# Designing a minibinder against an allophanate hydrolase C-terminal domain-containing protein

The target is a bacterial allophanate hydrolase C-terminal domain-containing protein.

Target sequence: MDNLRMFVNGQAMSGGSLNTALAGARFLGPATTAPLYRFYSVRDEFPGLHPVGAGGHAVPGELYEVTYEILREHLLPGEPPELELGVIELADGSGTLSMRMRAEALRAPGVTDISEAGGWRAHLAGTGR

Starting binder sequence: MSKERKKEYDKMIDELLESLAEKMKIVESKKSSDPEARRKLVEAQKLRDKINELIEEMKEEDQ

Folding the sequences together gives this model.
Amino acid sequence: MDNLRMFVNGQAMSGGSLNTALAGARFLGPATTAPLYRFYSVRDEFPGLHPVGAGGHAVPGELYEVTYEILREHLLPGEPPELELGVIELADGSGTLSMRMRAEALRAPGVTDISEAGGWRAHLAGTGR
Amino acid sequence: MSKERKKEYDKMIDELLESLAEKMKIVESKKSSDPEARRKLVEAQKLRDKINELIEEMKEEDQ
């Protein structure tokens, strides 16, 4: 039974509204991306990372080891249209799976660059929820 | 979609996920500058594309 490592940075994190989708997954700990990303809010409902050549930020999140069932049944089907499965680089230089912001979604209504917030939790705290 | 049809999709997706996991072991164990990690990343992206296509097909059949 093989698993996949996933980086999560929004509502699937510990304490988030979608963390229950990770029930049965193994929590591997907090992690941070390499400073290669801009970070966006989509209608203040969920965030997304997007890779950039310059002006990138390190974005905090969490690592989980998910089963194929969790990914197939719970994560991928519920993914909003602005996001897609991709690979991101962590601060230690290694890659891992994560949901990423689609390039065409960056122009969509309700999308705001929140790269300066210091992560999704910090952003939500600043908005008053 | 029927239970039999769902089982067919699940099997295809799981086979792709197994291949993806194999590639990701290299991507996760090395620096992104390592040539083998970069080759495995390209392979992983292709598998990711196929997985996304199957998930979209399943969503359309449930509509």

All structures and binding effects described here come from computation rather than measurement.

## The first helix and the adjoining loop

The first candidate carries Glu28Tyr, in the binder's first helix, and is predicted to be a weaker binder than the starting design. Glu28 forms a salt bridge with Arg5 on a target strand. Tyrosine still lies against that arginine but cannot pair with its charge, which may explain the loss. The starting sequence remains the working design, the best so far and the basis for new candidates.

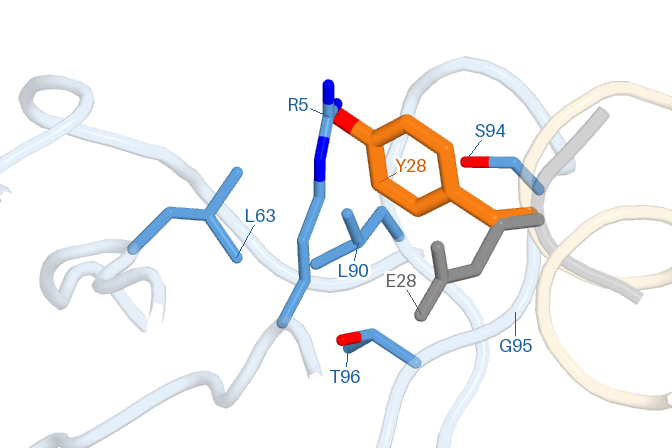
Glu28Tyr, with the old side chain in gray, the new one in orange and target residues, including Arg5 and Gly95, in blue. These views use one predicted model apiece and draw its polar contacts as dashes; only those that persist from model to model count as bonds in the text.

With Glu18Lys, Leu20Phe, Lys25Arg and Lys30Gln present, the binder's hold is expected to loosen greatly. Lys18 keeps the contact with target Tyr68, Arg25 gains a salt bridge to target Asp2, and loop position 30 stays peripheral. Phe20 reaches target Val87 as well as Leu97, but binder Met24 loses Leu97. The ring may crowd its neighbor, although its effect cannot be separated from the others.

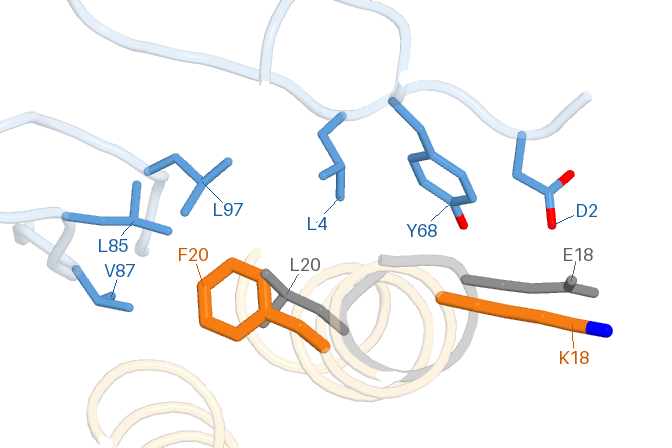
Leu20Phe and Glu18Lys, with target Tyr68, Val87 and Leu97.

The combination of Ile13Phe, Met24Gln, Val27Ile and Lys31Leu is classed by prediction as strongly affinity-reducing. In the working design, Ile13 rests on target Arg72, Met24 covers target Val87, Thr96 and Leu97, and Val27 and Lys31 hydrogen-bond to the target backbone. The candidate yields no reliable bound structure, so the damage cannot be traced to a particular contact.

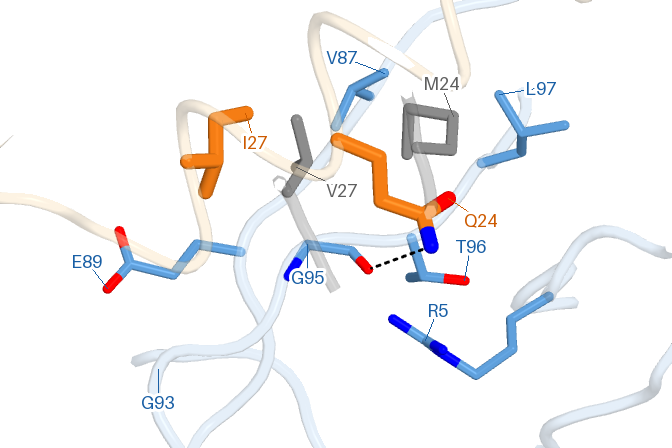
Met24Gln and Val27Ile, with target Val87, Gly95, Thr96 and Leu97.

Ser32Phe, in the binder's loop, appears in the model to have little effect on binding. Phenylalanine gives up serine's hydrogen bond to target Glu89 and instead lies against Glu89, Ser94 and Gly95, while the backbone bond to target Gly93 survives. Binder Arg48 also loses its bond to the target backbone. Gains and losses may cancel, and serine is retained.

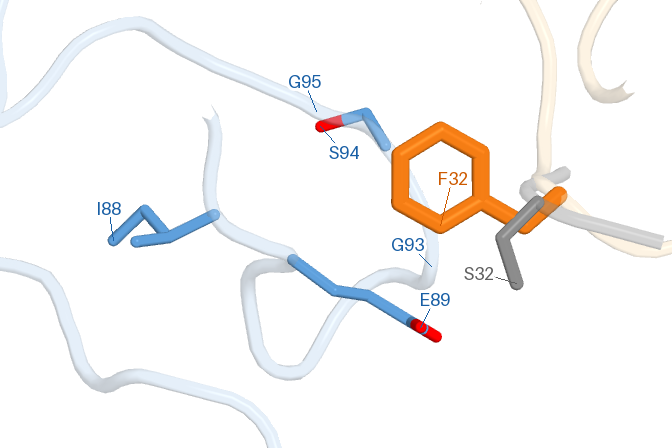
Ser32Phe, with target Glu89, Gly93, Ser94 and Gly95.

Computed against the working design, Asp10Asn, Met24Phe, Ile51Leu and Asn52Asp together are strongly negative for binding. Asn10 cannot keep the salt bridge to target Arg72, and Phe24 meets target Gly95 and Thr96 while leaving the hydrophobic Val87 and Leu97. On the second helix, Leu51 gains contact with target Leu76, and Asp52 pairs with target Arg102 but sits near the like-charged Glu84. The losses on the first helix plausibly outweigh these gains.

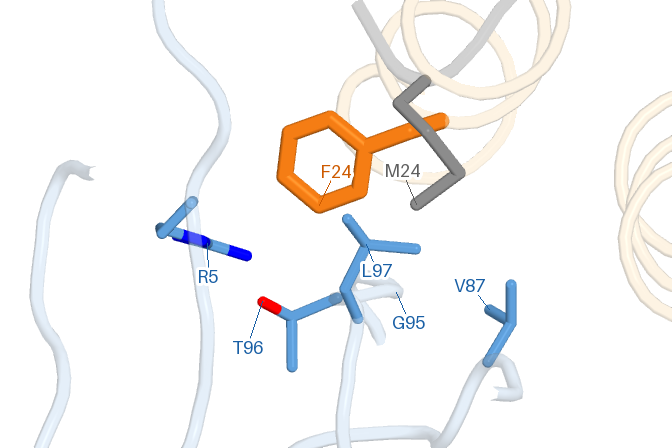
Met24Phe, with target Val87, Gly95, Thr96 and Leu97.

For Leu20Tyr, the direction of predicted binding is downward. Tyrosine preserves leucine's contact with target Leu97, but binder Met24 loses target Thr96 and Leu97, and binder Val27 no longer rests against target Gly95. Met24 also loses Leu97 in the Phe20 candidate, which suggests that a ring here disturbs the packing one helical turn away.

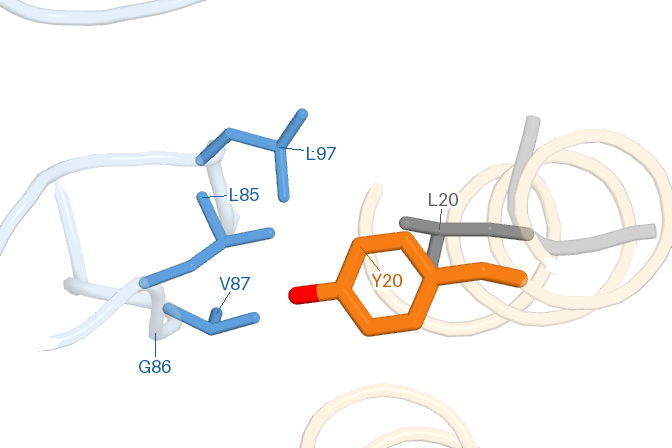
Leu20Tyr, with target Leu85, Val87 and Leu97.

As a variant of the working design, Glu28Trp is predicted to be a weaker binder. The large indole spreads across target Arg5, Leu90, Ser94, Gly95 and Thr96, but the salt bridge to Arg5 is gone. As with tyrosine, aromatic bulk seems a poor substitute for a well-placed polar interaction at this position.

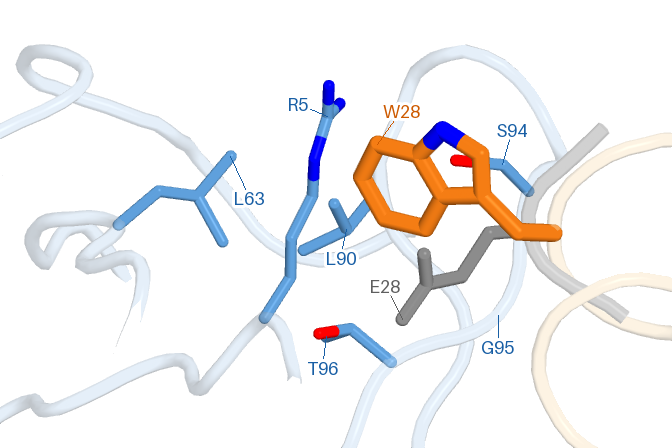
Glu28Trp, with target Arg5, Leu90 and Ser94 through Thr96.

## Both helices along the target's strands

Provided Leu41Tyr is the only change, the binder's hold is expected to stay about the same. Leu41, on the second helix, touches target Val87. Tyrosine keeps that contact and adds a hydrogen bond to the Val87 backbone. Such a bond may do little more than replace one made to water, and the working design keeps leucine.

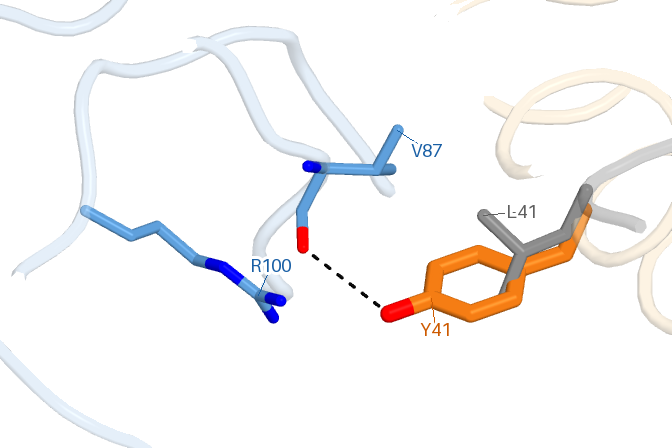
Leu41Tyr, with target Val87 and Arg100.

The predicted classification of Leu17Arg is strongly affinity-reducing. Leu17, midway along the first helix, sits against Tyr68 and Leu71 on a target helix. With arginine there, the binder cannot be placed on the target with any certainty. A likely reason is the cost of burying a charge against a hydrophobic patch, with the target's positive Arg72 close by.

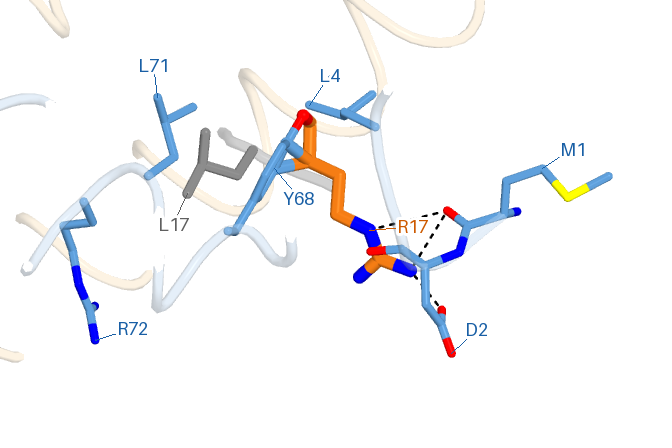
Leu17Arg, with target Tyr68, Leu71 and Arg72.

Glu28Ser appears to improve modelled binding. The salt bridge to target Arg5 gives way to a hydrogen bond with the backbone of target Gly95. Along the helix, binder Asp14 gains a hydrogen bond to target Tyr68, and binder Glu18 and Ala21 reach target Met1, although binder Lys6 loses its salt bridge to target Glu73. Unlike the aromatic rings, a short polar side chain may let the helix settle closer while still anchoring it. This candidate becomes the working design.

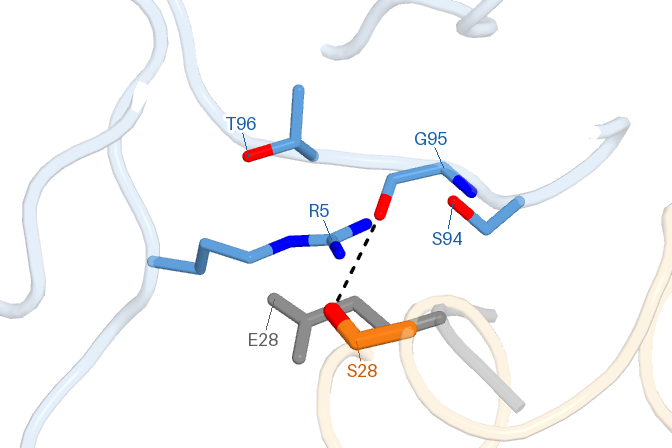
Glu28Ser, with target Arg5, Ser94, Gly95 and Thr96.

Compared with the new working design, Arg48Lys has an essentially flat computed outcome. Arg48, on the second helix, forms a salt bridge with target Glu84, bonds to the Leu85 backbone and lies along that strand as far as Val87. Of these contacts, lysine keeps only the packing against Leu85, and both side chains sit near the target's positive Arg100. Changes elsewhere, including a restored bond from binder Ser32 to target Glu89, may compensate. Arginine stays.

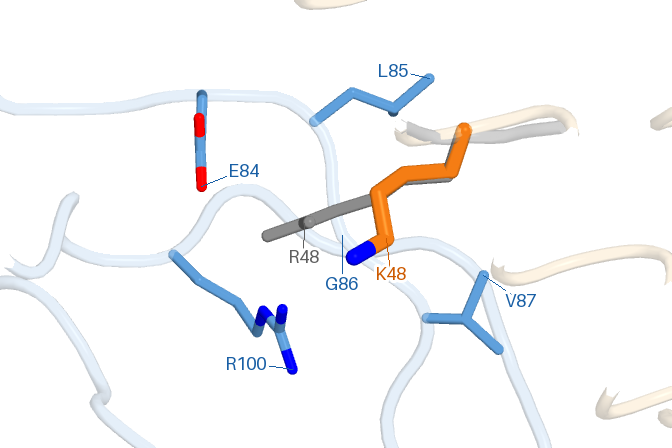
Arg48Lys, with target Glu84 through Val87 and Arg100.

With Asp10Pro, predicted binding moves sharply downward. Proline touches target Arg72 but cannot form aspartate's salt bridge to it, and binder Asp14 loses its bond to target Tyr68. Proline also lacks the amide hydrogen needed for helical hydrogen bonding, so strain in the first helix may add to the cost of the lost charge.

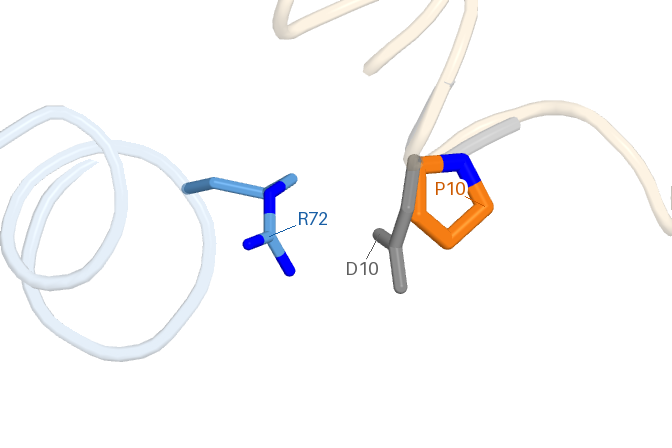
Asp10Pro beside target Arg72, with the old binder superimposed on the new pose.

The Lys23Arg variant is predicted to be a much weaker binder than the working design. Neither side chain at this first-helix position makes a lasting contact with the target. Elsewhere, binder Lys6 regains its salt bridge to target Glu73, while the bond from Asp14 to target Tyr68 and the contacts of Glu18 and Ala21 with target Met1 disappear. The contacts do not explain why so conservative a mutation costs so much.

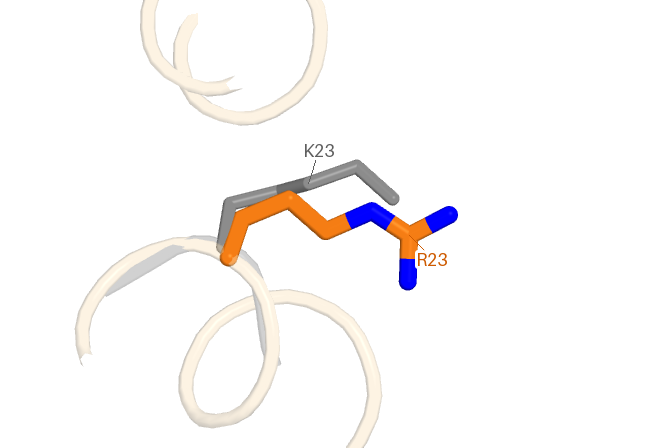
Lys23Arg, with no target residue near enough to be drawn.

When Ile13Val, Lys31Glu, Arg38Asp and Arg48Gln are present together, the hold is expected to loosen greatly. Val13 still meets target Arg72 and adds Leu76, while Glu31 loses what was only a glancing contact. Replacing Arg38 and Arg48 removes their salt bridges to target Glu89 and Glu84, although Gln48 still bonds to the target's Leu85 backbone. The binder shifts position, perhaps because its more negative surface is a poor match for these acidic residues.

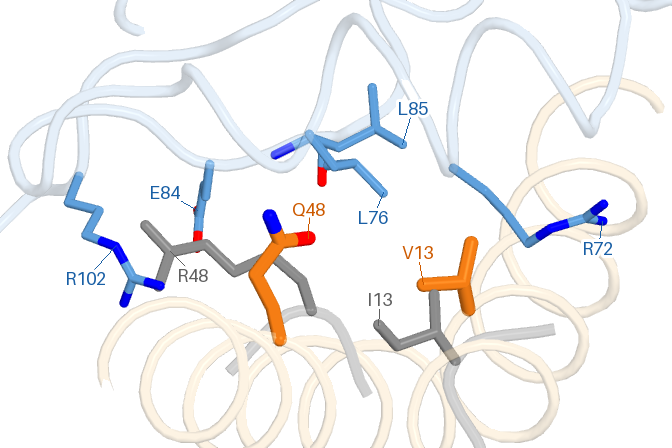
Arg48Gln and Ile13Val, with target Arg72, Leu76, Glu84 and Leu85, and the old binder superimposed on the new pose.

The candidate with Asp14Asn, Ser28Thr, Ile51Val and Asn52Asp is computed to be strongly affinity-reducing, and no dependable complex emerges. In the working design, Asp14 engages target Tyr68 and Arg72, Ser28 bonds to target Gly95, and Ile51 and Asn52 meet target Leu85. Removing a negative charge beside Arg72, adding one beside target Glu84 or crowding position 28 could each contribute.

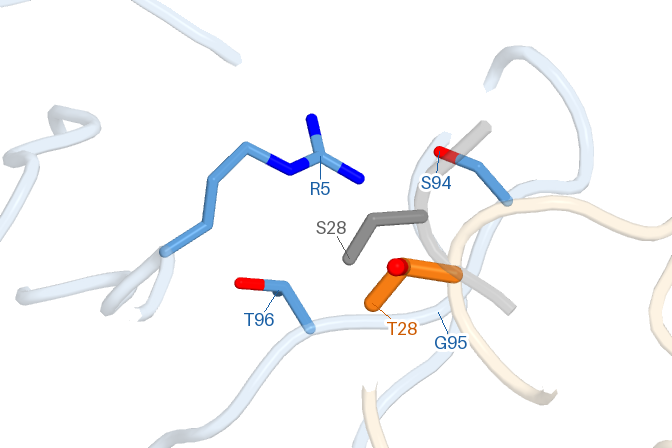
Ser28Thr, with target Arg5, Ser94, Gly95 and Thr96.

Leu20Ala, Lys31Arg, Ala44Gly and Lys59Glu together appear to impair predicted binding severely, leaving the bound arrangement uncertain. Lys31 and Lys59 only graze the target in the working design, whereas Leu20 and Ala44 contact target Leu97 and Val87, respectively. Trimming those side chains may uncover the hydrophobic strand surface, and glycine may also destabilize the second helix.

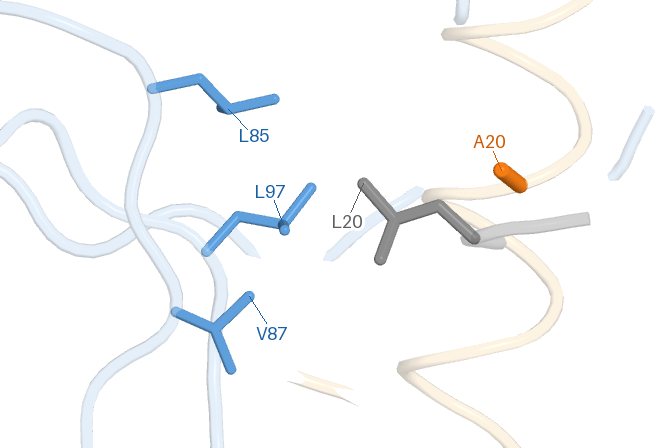
Leu20Ala, with target Leu85, Val87 and Leu97, and the candidate superimposed on the working design's pose.

## The first helix between target Gly95 and Tyr68

Computed against the working design, Ser28Ala is strongly negative for binding. Without the hydroxyl, the hydrogen bond to target Gly95 is lost, and alanine merely brushes the nearby strands. The contacts with target Tyr68 and Met1 that accompany Ser28 vanish too. Small size alone therefore seems insufficient, and serine's advantage probably depends on its hydrogen bond.

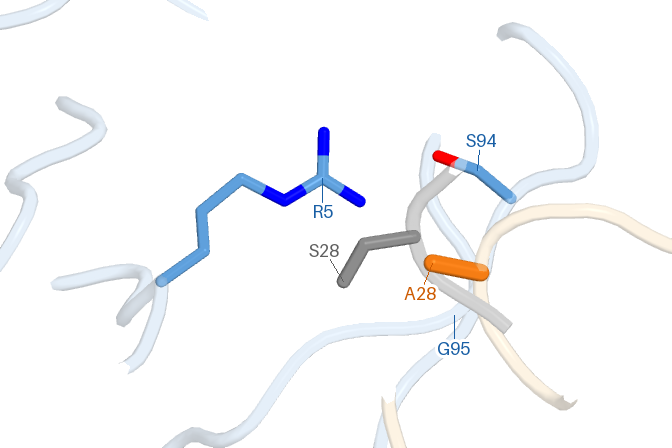
Ser28Ala, with target Arg5, Ser94 and Gly95.

For Met12Lys, Leu17Phe, Lys46Val and Glu56Asp together, the direction of predicted binding is upward. Leu17 contacts only target Tyr68 in the working design, but Phe17 reaches target Met1, Tyr68, Leu71, Arg72, Leu76 and Leu85, a largely hydrophobic pocket suited to an aromatic ring. On the second helix, Asp56 turns a marginal contact with target Arg102 into a salt bridge. Positions 12 and 46 have no persistent target contact before or after. Phe17 and Asp56 are plausible contributors, but neither is tested alone. All four mutations enter the working design.

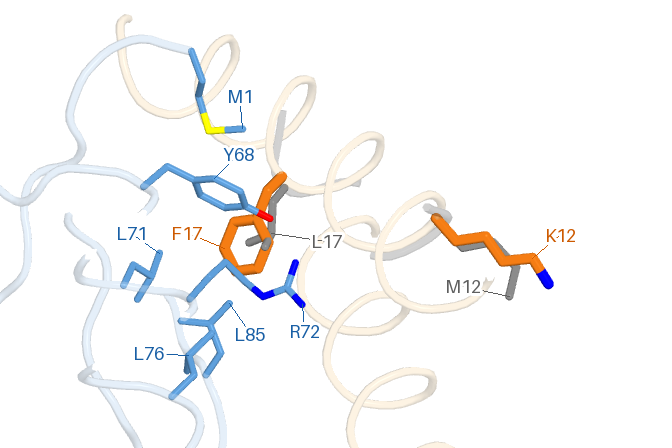
Leu17Phe and Met12Lys, with target Met1, Tyr68, Leu71, Arg72, Leu76 and Leu85.

A variant of this design with Met24Arg, Lys25Ala, Gln45Leu and Lys59Gln is predicted to be a much weaker binder, with no trustworthy placement on the target. Gln45 and Lys59 lie at the fringe of the interface, but Met24 covers target Val87, Thr96 and Leu97, and Lys25 pairs with target Asp2. Putting a charge on that mostly nonpolar patch while removing the adjacent salt bridge could account for the result. The working design is unchanged.

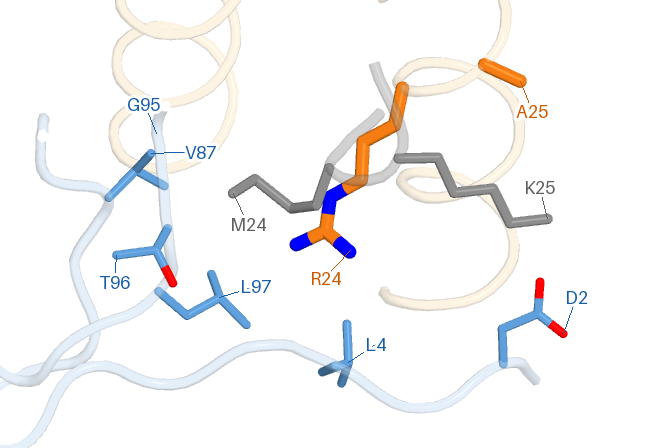
Met24Arg and Lys25Ala, with target Asp2, Val87, Thr96 and Leu97, and the candidate superimposed on the working design's pose.

## The interface as a whole

The best design carries Met12Lys, Leu17Phe, Glu28Ser, Lys46Val and Glu56Asp. It is predicted to bind far better than the starting design, and its interface is modelled with confidence.

Final binder sequence: MSKERKKEYDKKIDELFESLAEKMKIVSSKKSSDPEARRKLVEAQVLRDKINELIDEMKEEDQ

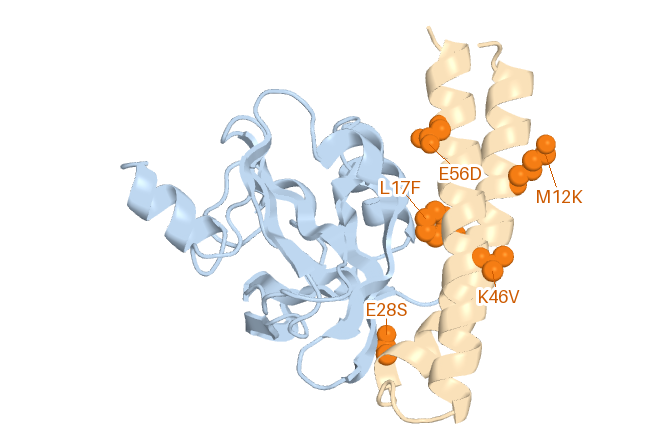
The final complex, with the target in pale blue, the binder in pale orange and side chains that differ from the start as orange spheres.

The predictions favor a hydrophobic center on the binder's first helix: Phe17 in the pocket around target Tyr68 and Leu71, Ala21 against target Met1 and Leu4, and the nonaromatic Leu20 and Met24 over target Leu97. Polar contacts flank this center. At one end, the acidic Asp10 and Asp14 pair with target Arg72. At the other, the small hydroxyl side chain of Ser28 and the backbone of Val27 bond to target Gly95.

On the second helix, Arg48 and Asn52 bond to the backbone of target Leu85, while Arg48 and Asp56 complement the charges of target Glu84 and Arg102. Lysine at binder position 48, tyrosine at 41 and phenylalanine at loop position 32 are each tolerated without predicted gain.

Among single mutations, the predictions disfavor proline at position 10, arginine at 17 or 23, tyrosine at 20, and tyrosine, tryptophan or alanine at 28. Less directly, because the evidence comes from combined mutations, they argue against replacing Met24, shrinking Leu20, placing aspartate at 52 or stripping positive charge from the face that meets target Glu84 and Glu89.